Client: A loop methionine sits among several antibody side chains at this site on the cysteine-rich KTR protein from Bacillales. The target sequence is: MIPFEKAWPYDILMGDLYVSSCPFCNADNVLLPVRPSELQDIQDGMKRLLVFPCCRNKVTIVDADRDYLLTDRTLRKPRR

The starting antibody Fv, numbered sequentially along each chain, is: VH: EVQLVQSGAEVKKPGESLKISCKGSGYAFALFSTGWVRQMPGKGLEWMGMILHVLDEVRYSPSFQGQVTISADKSITTAYLQWSSLKASDTAMYYCARYDVLGRVLALSPWGQGTLVTVSS VL: DIVMTQTPLSSPVTLGQPASISCRSSQSLVDRNGNNALSWLQQRPGQPPRLLIYKGSNRFSGVPDRFSGSGAGTDFTLKISRVEAEDVGVYYCMQLLQEPVTFGGGTKVEIK

This is the structural model for those sequences.
Amino acid sequence: MIPFEKAWPYDILMGDLYVSSCPFCNADNVLLPVRPSELQDIQDGMKRLLVFPCCRNKVTIVDADRDYLLTDRTLRKPRR
Amino acid sequence: EVQLVQSGAEVKKPGESLKISCKGSGYAFALFSTGWVRQMPGKGLEWMGMILHVLDEVRYSPSFQGQVTISADKSITTAYLQWSSLKASDTAMYYCARYDVLGRVLALSPWGQGTLVTVSS
Amino acid sequence: DIVMTQTPLSSPVTLGQPASISCRSSQSLVDRNGNNALSWLQQRPGQPPRLLIYKGSNRFSGVPDRFSGSGAGTDFTLKISRVEAEDVGVYYCMQLLQEPVTFGGGTKVEIK
């Protein structure tokens, strides 16, 4: 189970990864410097450093499912 | 205004080198991708390849792999298409276009005005 | 490679009458999110291509509402409800589902 606070939604369009917004700087529609082929390696246990190109903030991607990246940082406010 | 402005028309001889440019403005160039499309005289459109600026990765159509070089200089928001040795069969109009996937359009928009390259003896 | 087949090759039309252009792909253009990765481009004489329709049916900003796209999967149609003189040119379908990016052969719309 991916914790809500450390997960961030992503898409794949034309074979490239993107997020609809950056969790740090709120830039819209950010193309990520991560290849879709790396997602299988991440699911198999690889930890992947991600540097957001819009603001240079960093997370480590520790897992992924079809719709979400799981990271090592809290990216959303906890639920009340 | 989102724009792509290309370098001017070129008249060259076979064997000469050439580098044409495509300058993007009005958007965060380094966060998008830029593609190149050839249109031979009286013919349709052919995708040549693209550069993914966030990874500095170039991908070519199999038909153009090894025939041209795609590059960019993000500091001046400019993509390039170049030949080391032109052939008469390279005579065509060349367009650059922005990959507009980040606006959820999933298309090429906008297009540059085109650069006509004429290669003749 | 995804082959894009357009018909007709030429579409002479009386001013004010409709035009219809077909595009068929050799495989489905539906992406993992359920979107049709199909666009329609207009190329007026002496001009670069310009985006008209994206995702099969969405009109791009600034495109007149006489242009409409329909279809899904492998079969797509561009319609011009009432052709105007400024609509003369060549129309292309384009898929952006997978590389290499491929285009239909083009349909010339002209006033007869």

How do they meet?

Consultant: Target M14 lies against heavy-chain Y99, V101 and L106 and light-chain L96. Heavy-chain CDR-H2 covers target D16, L31, P33 and R35, while light-chain CDR-L1 reaches target D11, I12 and R66. All structures and effects here are computed predictions, not measurements. Each round builds on the parent sequence, the best design so far, and mutations carry forward only when they improve on it.

Client: How does heavy-chain L52D+Y99F compare with the parent sequence in predicted affinity?

Consultant: It falls short. Heavy-chain L52 rests on target D16 and L31, and Y99 on target M14, but the variant has no reliable bound structure. An acid beside target D16 might be awkward in this setting, though neither mutation is isolated.

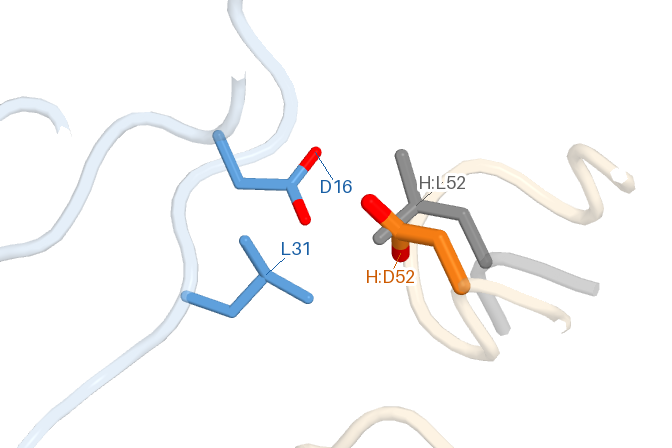
Heavy-chain L52D beside target D16 and L31, with the old side chain gray, the new one orange and target residues blue. The close-ups each come from a single predicted structure, whose polar contacts are dashed; only those that persist from model to model count as bonds in the text.

Client: Would heavy-chain L55K+S109D leave the antibody binding any differently?

Consultant: Yes, more weakly, by prediction. Heavy-chain L55 leans on target P33 and R35, while S109 has no consistent partner. The variant's placement is uncertain, so contacts cannot say which mutation hurts.

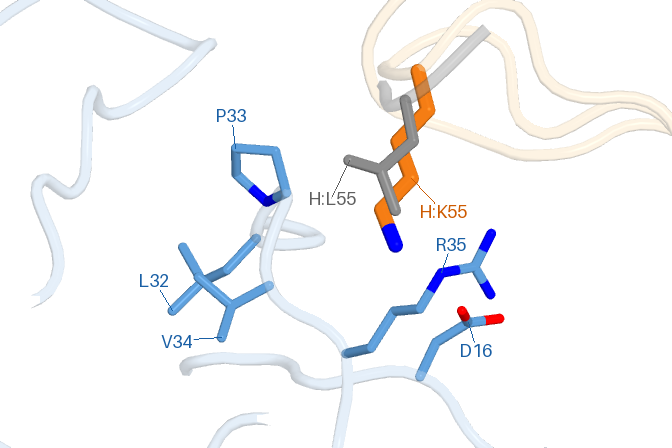
Heavy-chain L55K near target D16, P33 and R35.

Client: Choose one label for heavy-chain L55K + light-chain E99A: beneficial, detrimental or neutral.

Consultant: Neutral, as modelled. The lysine trades leucine's contacts for a salt bridge to target D16 and packing against target L31. The alanine grazes target M14, where the glutamate has no steady contact. The effects may be small, or may cancel.

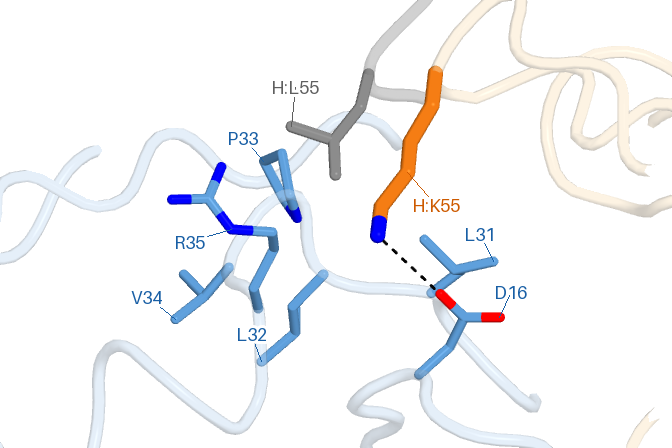
Heavy-chain L55K with target D16, L31, P33 and R35.

Client: After heavy-chain L102Y + light-chain R32D, does binding go down?

Consultant: Yes, predicted binding drops. Heavy-chain L102 only brushes target N29, whereas light-chain R32 lies against target I12 and hydrogen-bonds with target R66. A short aspartate probably gives up that packing, but the tyrosine could also contribute, and no dependable pose emerges.

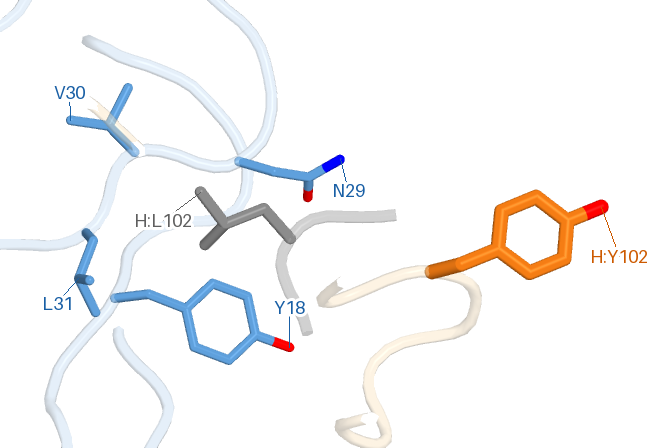
Heavy-chain L102Y laid onto the earlier design's pose, near target Y18, N29 and L31.

Client: Does heavy-chain V54T+E57R strengthen the hold on the target?

Consultant: No, computed binding stays roughly where it is. Threonine, shaped like valine, keeps target L31 and P53 but loses P33. Arginine replaces a salt bridge to target R35 with like-charge packing. A new bridge from light-chain R32 to target D11 may compensate.

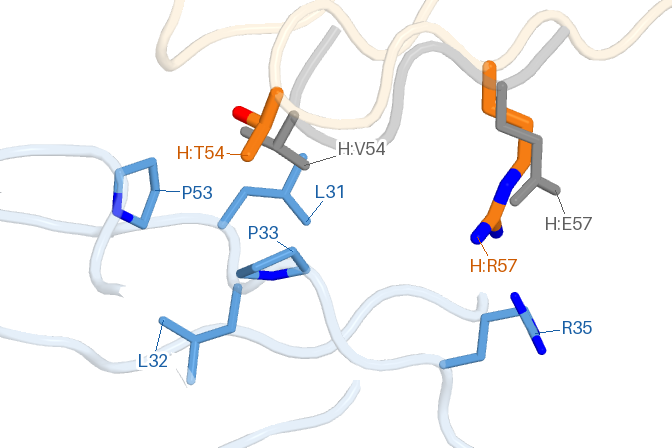
Heavy-chain V54T+E57R with target L31, P33, R35 and P53.

Client: How does heavy-chain L55K alone compare in affinity?

Consultant: It is predicted to outperform the parent sequence by far, and takes its place. Lysine keeps contact with target P33 and adds a salt bridge to target D16, which apparently outweighs sitting near the positive target R35. Target M14 loses heavy-chain Y99 but gains light-chain E99 and V101. This suggests that heavy-chain S109D and light-chain E99A each mask the benefit in the earlier rounds.

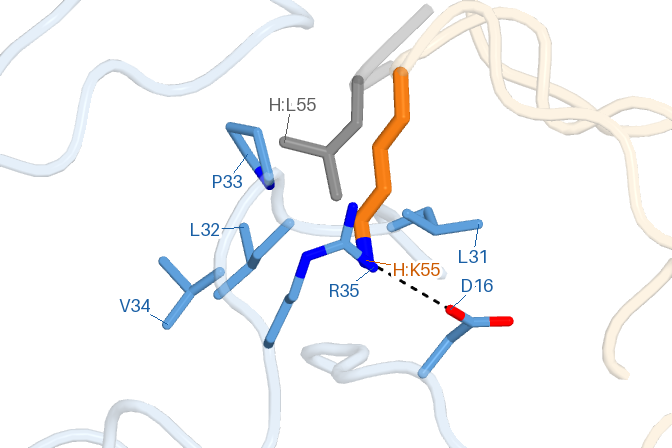
Heavy-chain L55K among target D16, L31, P33 and R35.

Client: Would heavy-chain L52D + light-chain L29V bind any differently from this new parent sequence?

Consultant: Yes, far more weakly in the prediction, with no trustworthy pose. Heavy-chain L52 sits against target L31. Light-chain L29 has no stable target contact but might support its own loop, so either could be responsible.

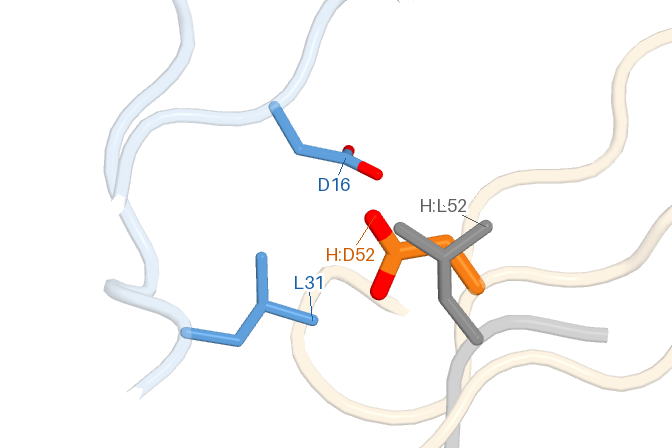
Heavy-chain L52D near target D16 and L31.

Client: Is heavy-chain K55L + light-chain L96Y beneficial, detrimental or neutral?

Consultant: Neutral, as computed. Leucine keeps target P33 but loses the D16 bridge, and tyrosine only skims target M14, where light-chain L96 packs. The reversion alone would restore the starting design, so the tyrosine seems to compensate, although the contacts do not show how.

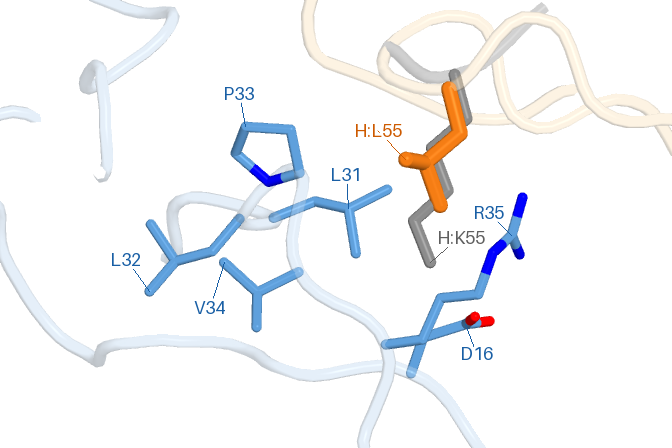
Heavy-chain K55L with target D16, P33 and R35.

Client: Does binding fall after heavy-chain R104K+L106W?

Consultant: Yes, it is expected to fall sharply. In the parent sequence, heavy-chain R104 bridges to target D11, and L106 nestles among target L13, M14 and Y18. Tryptophan may be too bulky, or lysine may bridge less well; the variant's pose is too uncertain to tell.

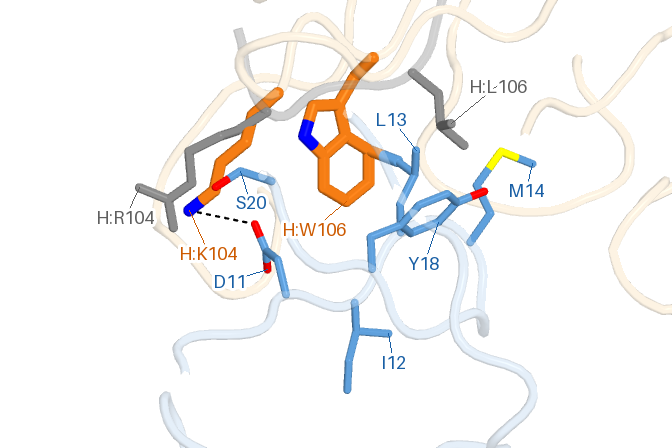
Heavy-chain R104K+L106W with target D11, L13, M14 and Y18.

Client: Does heavy-chain R59Y + light-chain N33D tighten the grip?

Consultant: No, predicted binding gets much weaker, and no convincing complex forms. Tyrosine cannot reproduce the arginine's salt bridge to target D16. Aspartate puts a negative charge where asparagine hydrogen-bonds to the already negative target D11. Both are plausible costs.

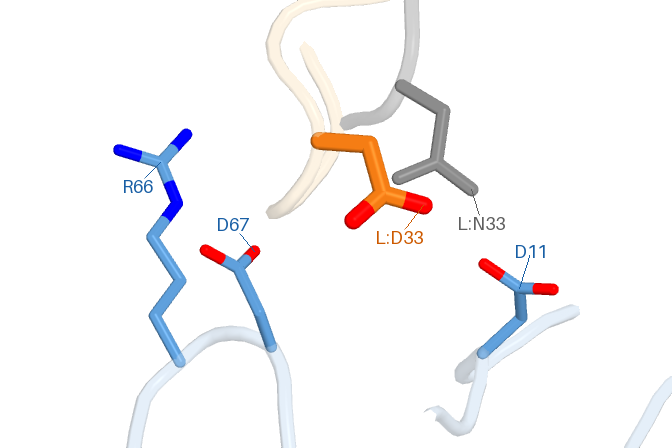
Light-chain N33D near target D11, R66 and D67.

Client: How does heavy-chain L52V+S109D measure up to the parent sequence?

Consultant: Its modelled affinity falls far short. Valine still meets target L31, and heavy-chain position 109 still lacks a steady partner. However, heavy-chain V101 loses its backbone hydrogen bond to target N29, and heavy-chain L106 leaves target M14. S109D may disturb CDR-H3, which would fit its earlier round.

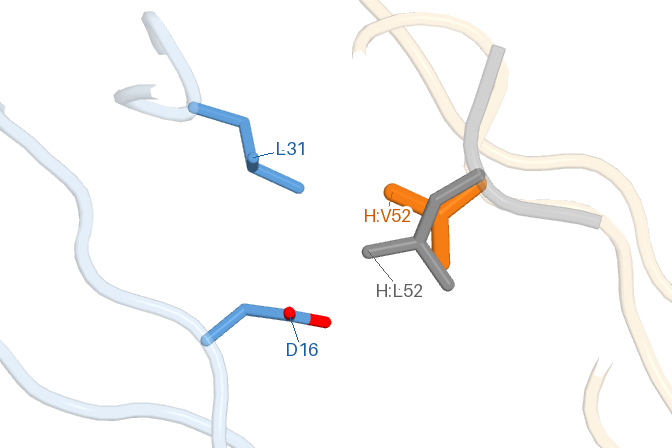
Heavy-chain L52V beside target D16 and L31.

Client: Would light-chain E99S make the antibody bind differently?

Consultant: Yes, much more weakly, as predicted. Glutamate lies along target M14, while the shorter serine hardly reaches it. Heavy-chain L106 also loses that methionine, and heavy-chain V54 and K55 lose target P33. Side-chain length probably matters here, consistent with alanine's apparent cost.

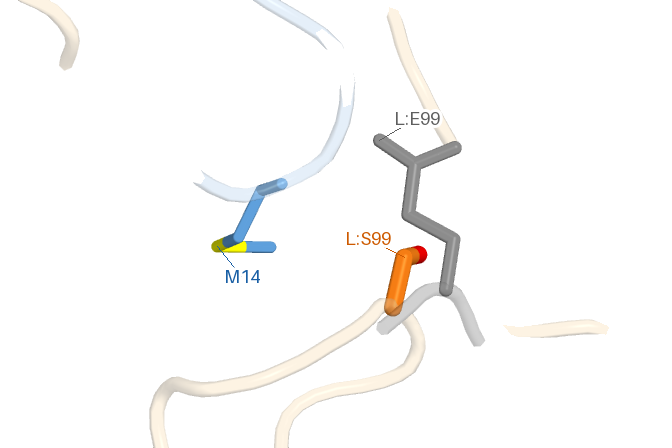
Light-chain E99S beside target M14.

Client: Which label fits light-chain N33K+Q98V: beneficial, detrimental or neutral?

Consultant: Strongly detrimental, by prediction. Lysine swaps the hydrogen bond to target D11 for packing there, a hydrogen bond to the target Y10 backbone and a salt bridge to target D67. Light-chain position 98 grazes target M14 either way. Heavy-chain L106 and light-chain V101 both lose that methionine, which may outweigh the new polar contacts.

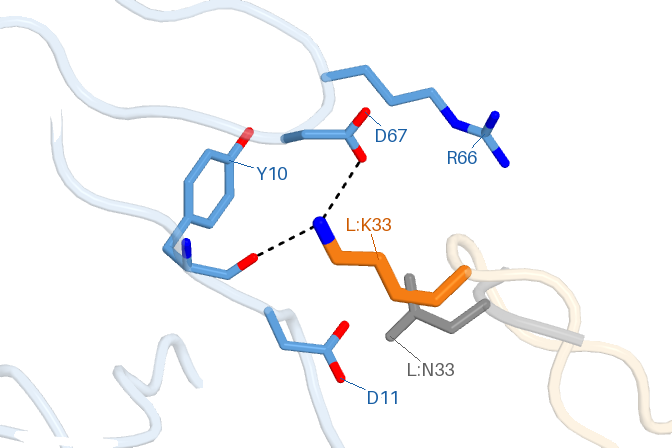
Light-chain N33K with target Y10, D11, R66 and D67.

Client: With heavy-chain A28D+S33N, does binding decline?

Consultant: Yes, computed binding declines steeply. Heavy-chain A28 has no regular partner, and S33 only just reaches target L31. The variant cannot be placed reliably, and these sparse contacts leave the loss unexplained.

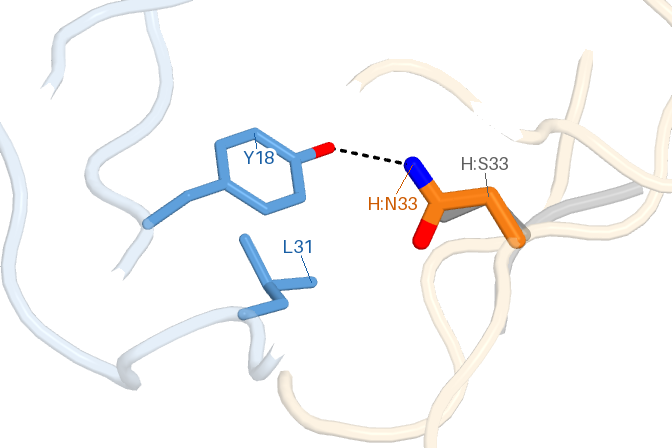
Heavy-chain S33N near target Y18 and L31.

Client: Does heavy-chain L52D+D100E strengthen binding?

Consultant: Yes, predicted binding strengthens, and this becomes the parent sequence. The aspartate gives up packing against target L31 and sits near the like-charged target D16, as heavy-chain E57 now does too. Heavy-chain position 100 has no steady contact before or after, while heavy-chain K55 gains packing against target R35. These contacts do not readily explain the gain. With L52D also present in two losing variants, the credit belongs only to the pair.

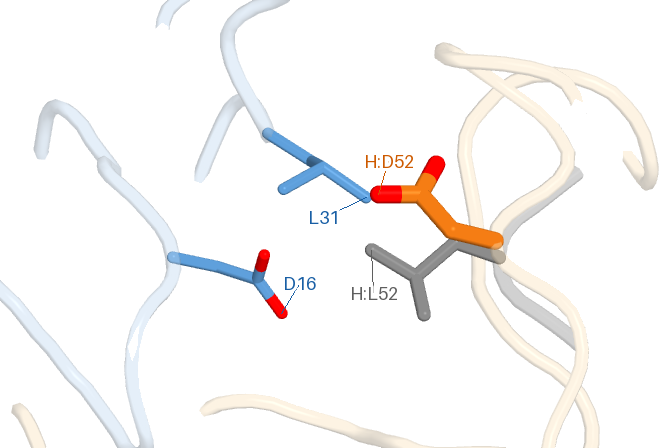
Heavy-chain L52D with target D16 and L31.

Client: How does heavy-chain K55V compare in affinity?

Consultant: It is predicted to fall short of the parent sequence. Valine keeps target P33 but loses the D16 bridge and the R35 packing. The site seems to reward lysine's reach and charge over a purely hydrophobic side chain.

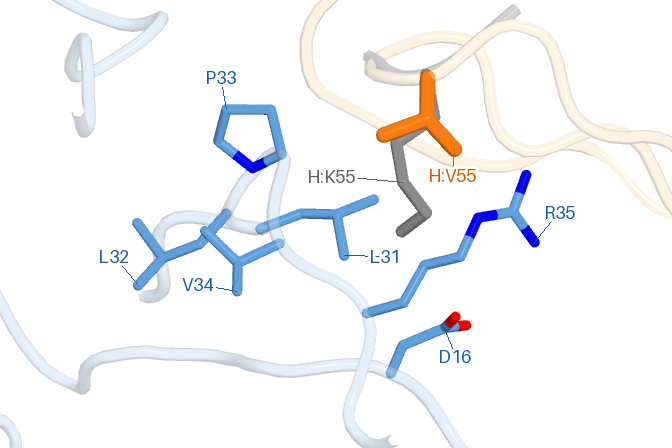
Heavy-chain K55V near target D16, P33 and R35.

Client: Would light-chain L96I bind any differently?

Consultant: No, essentially no differently in the prediction, so leucine stays. Both isomers rest against target M14, presumably offering similar hydrophobic surface.

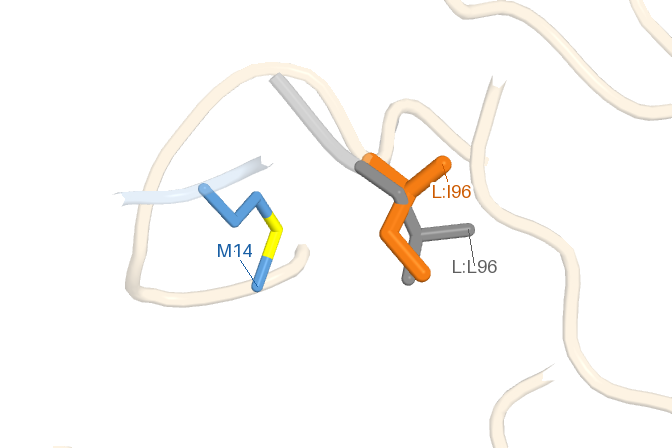
Light-chain L96I beside target M14.

Client: Which design is best overall?

Consultant: Heavy-chain L52D+L55K+D100E with the light chain unchanged. It is predicted to bind far better than the start, with a confidently modelled interface. Its sequence is: VH: EVQLVQSGAEVKKPGESLKISCKGSGYAFALFSTGWVRQMPGKGLEWMGMIDHVKDEVRYSPSFQGQVTISADKSITTAYLQWSSLKASDTAMYYCARYEVLGRVLALSPWGQGTLVTVSS VL: DIVMTQTPLSSPVTLGQPASISCRSSQSLVDRNGNNALSWLQQRPGQPPRLLIYKGSNRFSGVPDRFSGSGAGTDFTLKISRVEAEDVGVYYCMQLLQEPVTFGGGTKVEIK

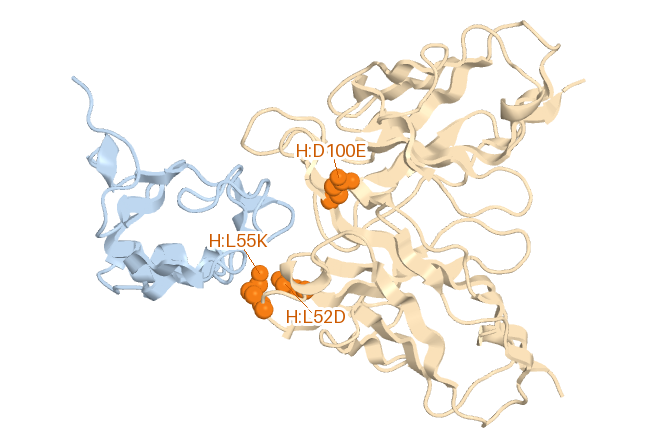
The whole final complex, with the target pale blue, the antibody pale orange and side chains differing from the start as orange spheres.

Client: What does this target want from a binder?

Consultant: The predictions favor enclosing target M14 with heavy-chain Y99 and L106 and light-chain L96, E99 and V101. Light-chain position 99 appears to need length, while position 96 accepts isoleucine and possibly benefits from tyrosine. They also favor positive side chains facing target D16, most clearly lysine at heavy-chain 55, alongside heavy-chain R59. Target D11 pairs with heavy-chain R104 and the neutral amide of light-chain N33, with light-chain R32 on neighboring target I12, though the evidence for these and for heavy-chain R59 comes from paired mutations.

The predictions disfavor shortening light-chain E99 or putting valine at heavy-chain 55. Less certainly, they disfavor charge at light-chain 33, tryptophan at heavy-chain 106 and aspartate at heavy-chain 109. Aspartate at heavy-chain 52 is favored only in the company of heavy-chain E100 and K55.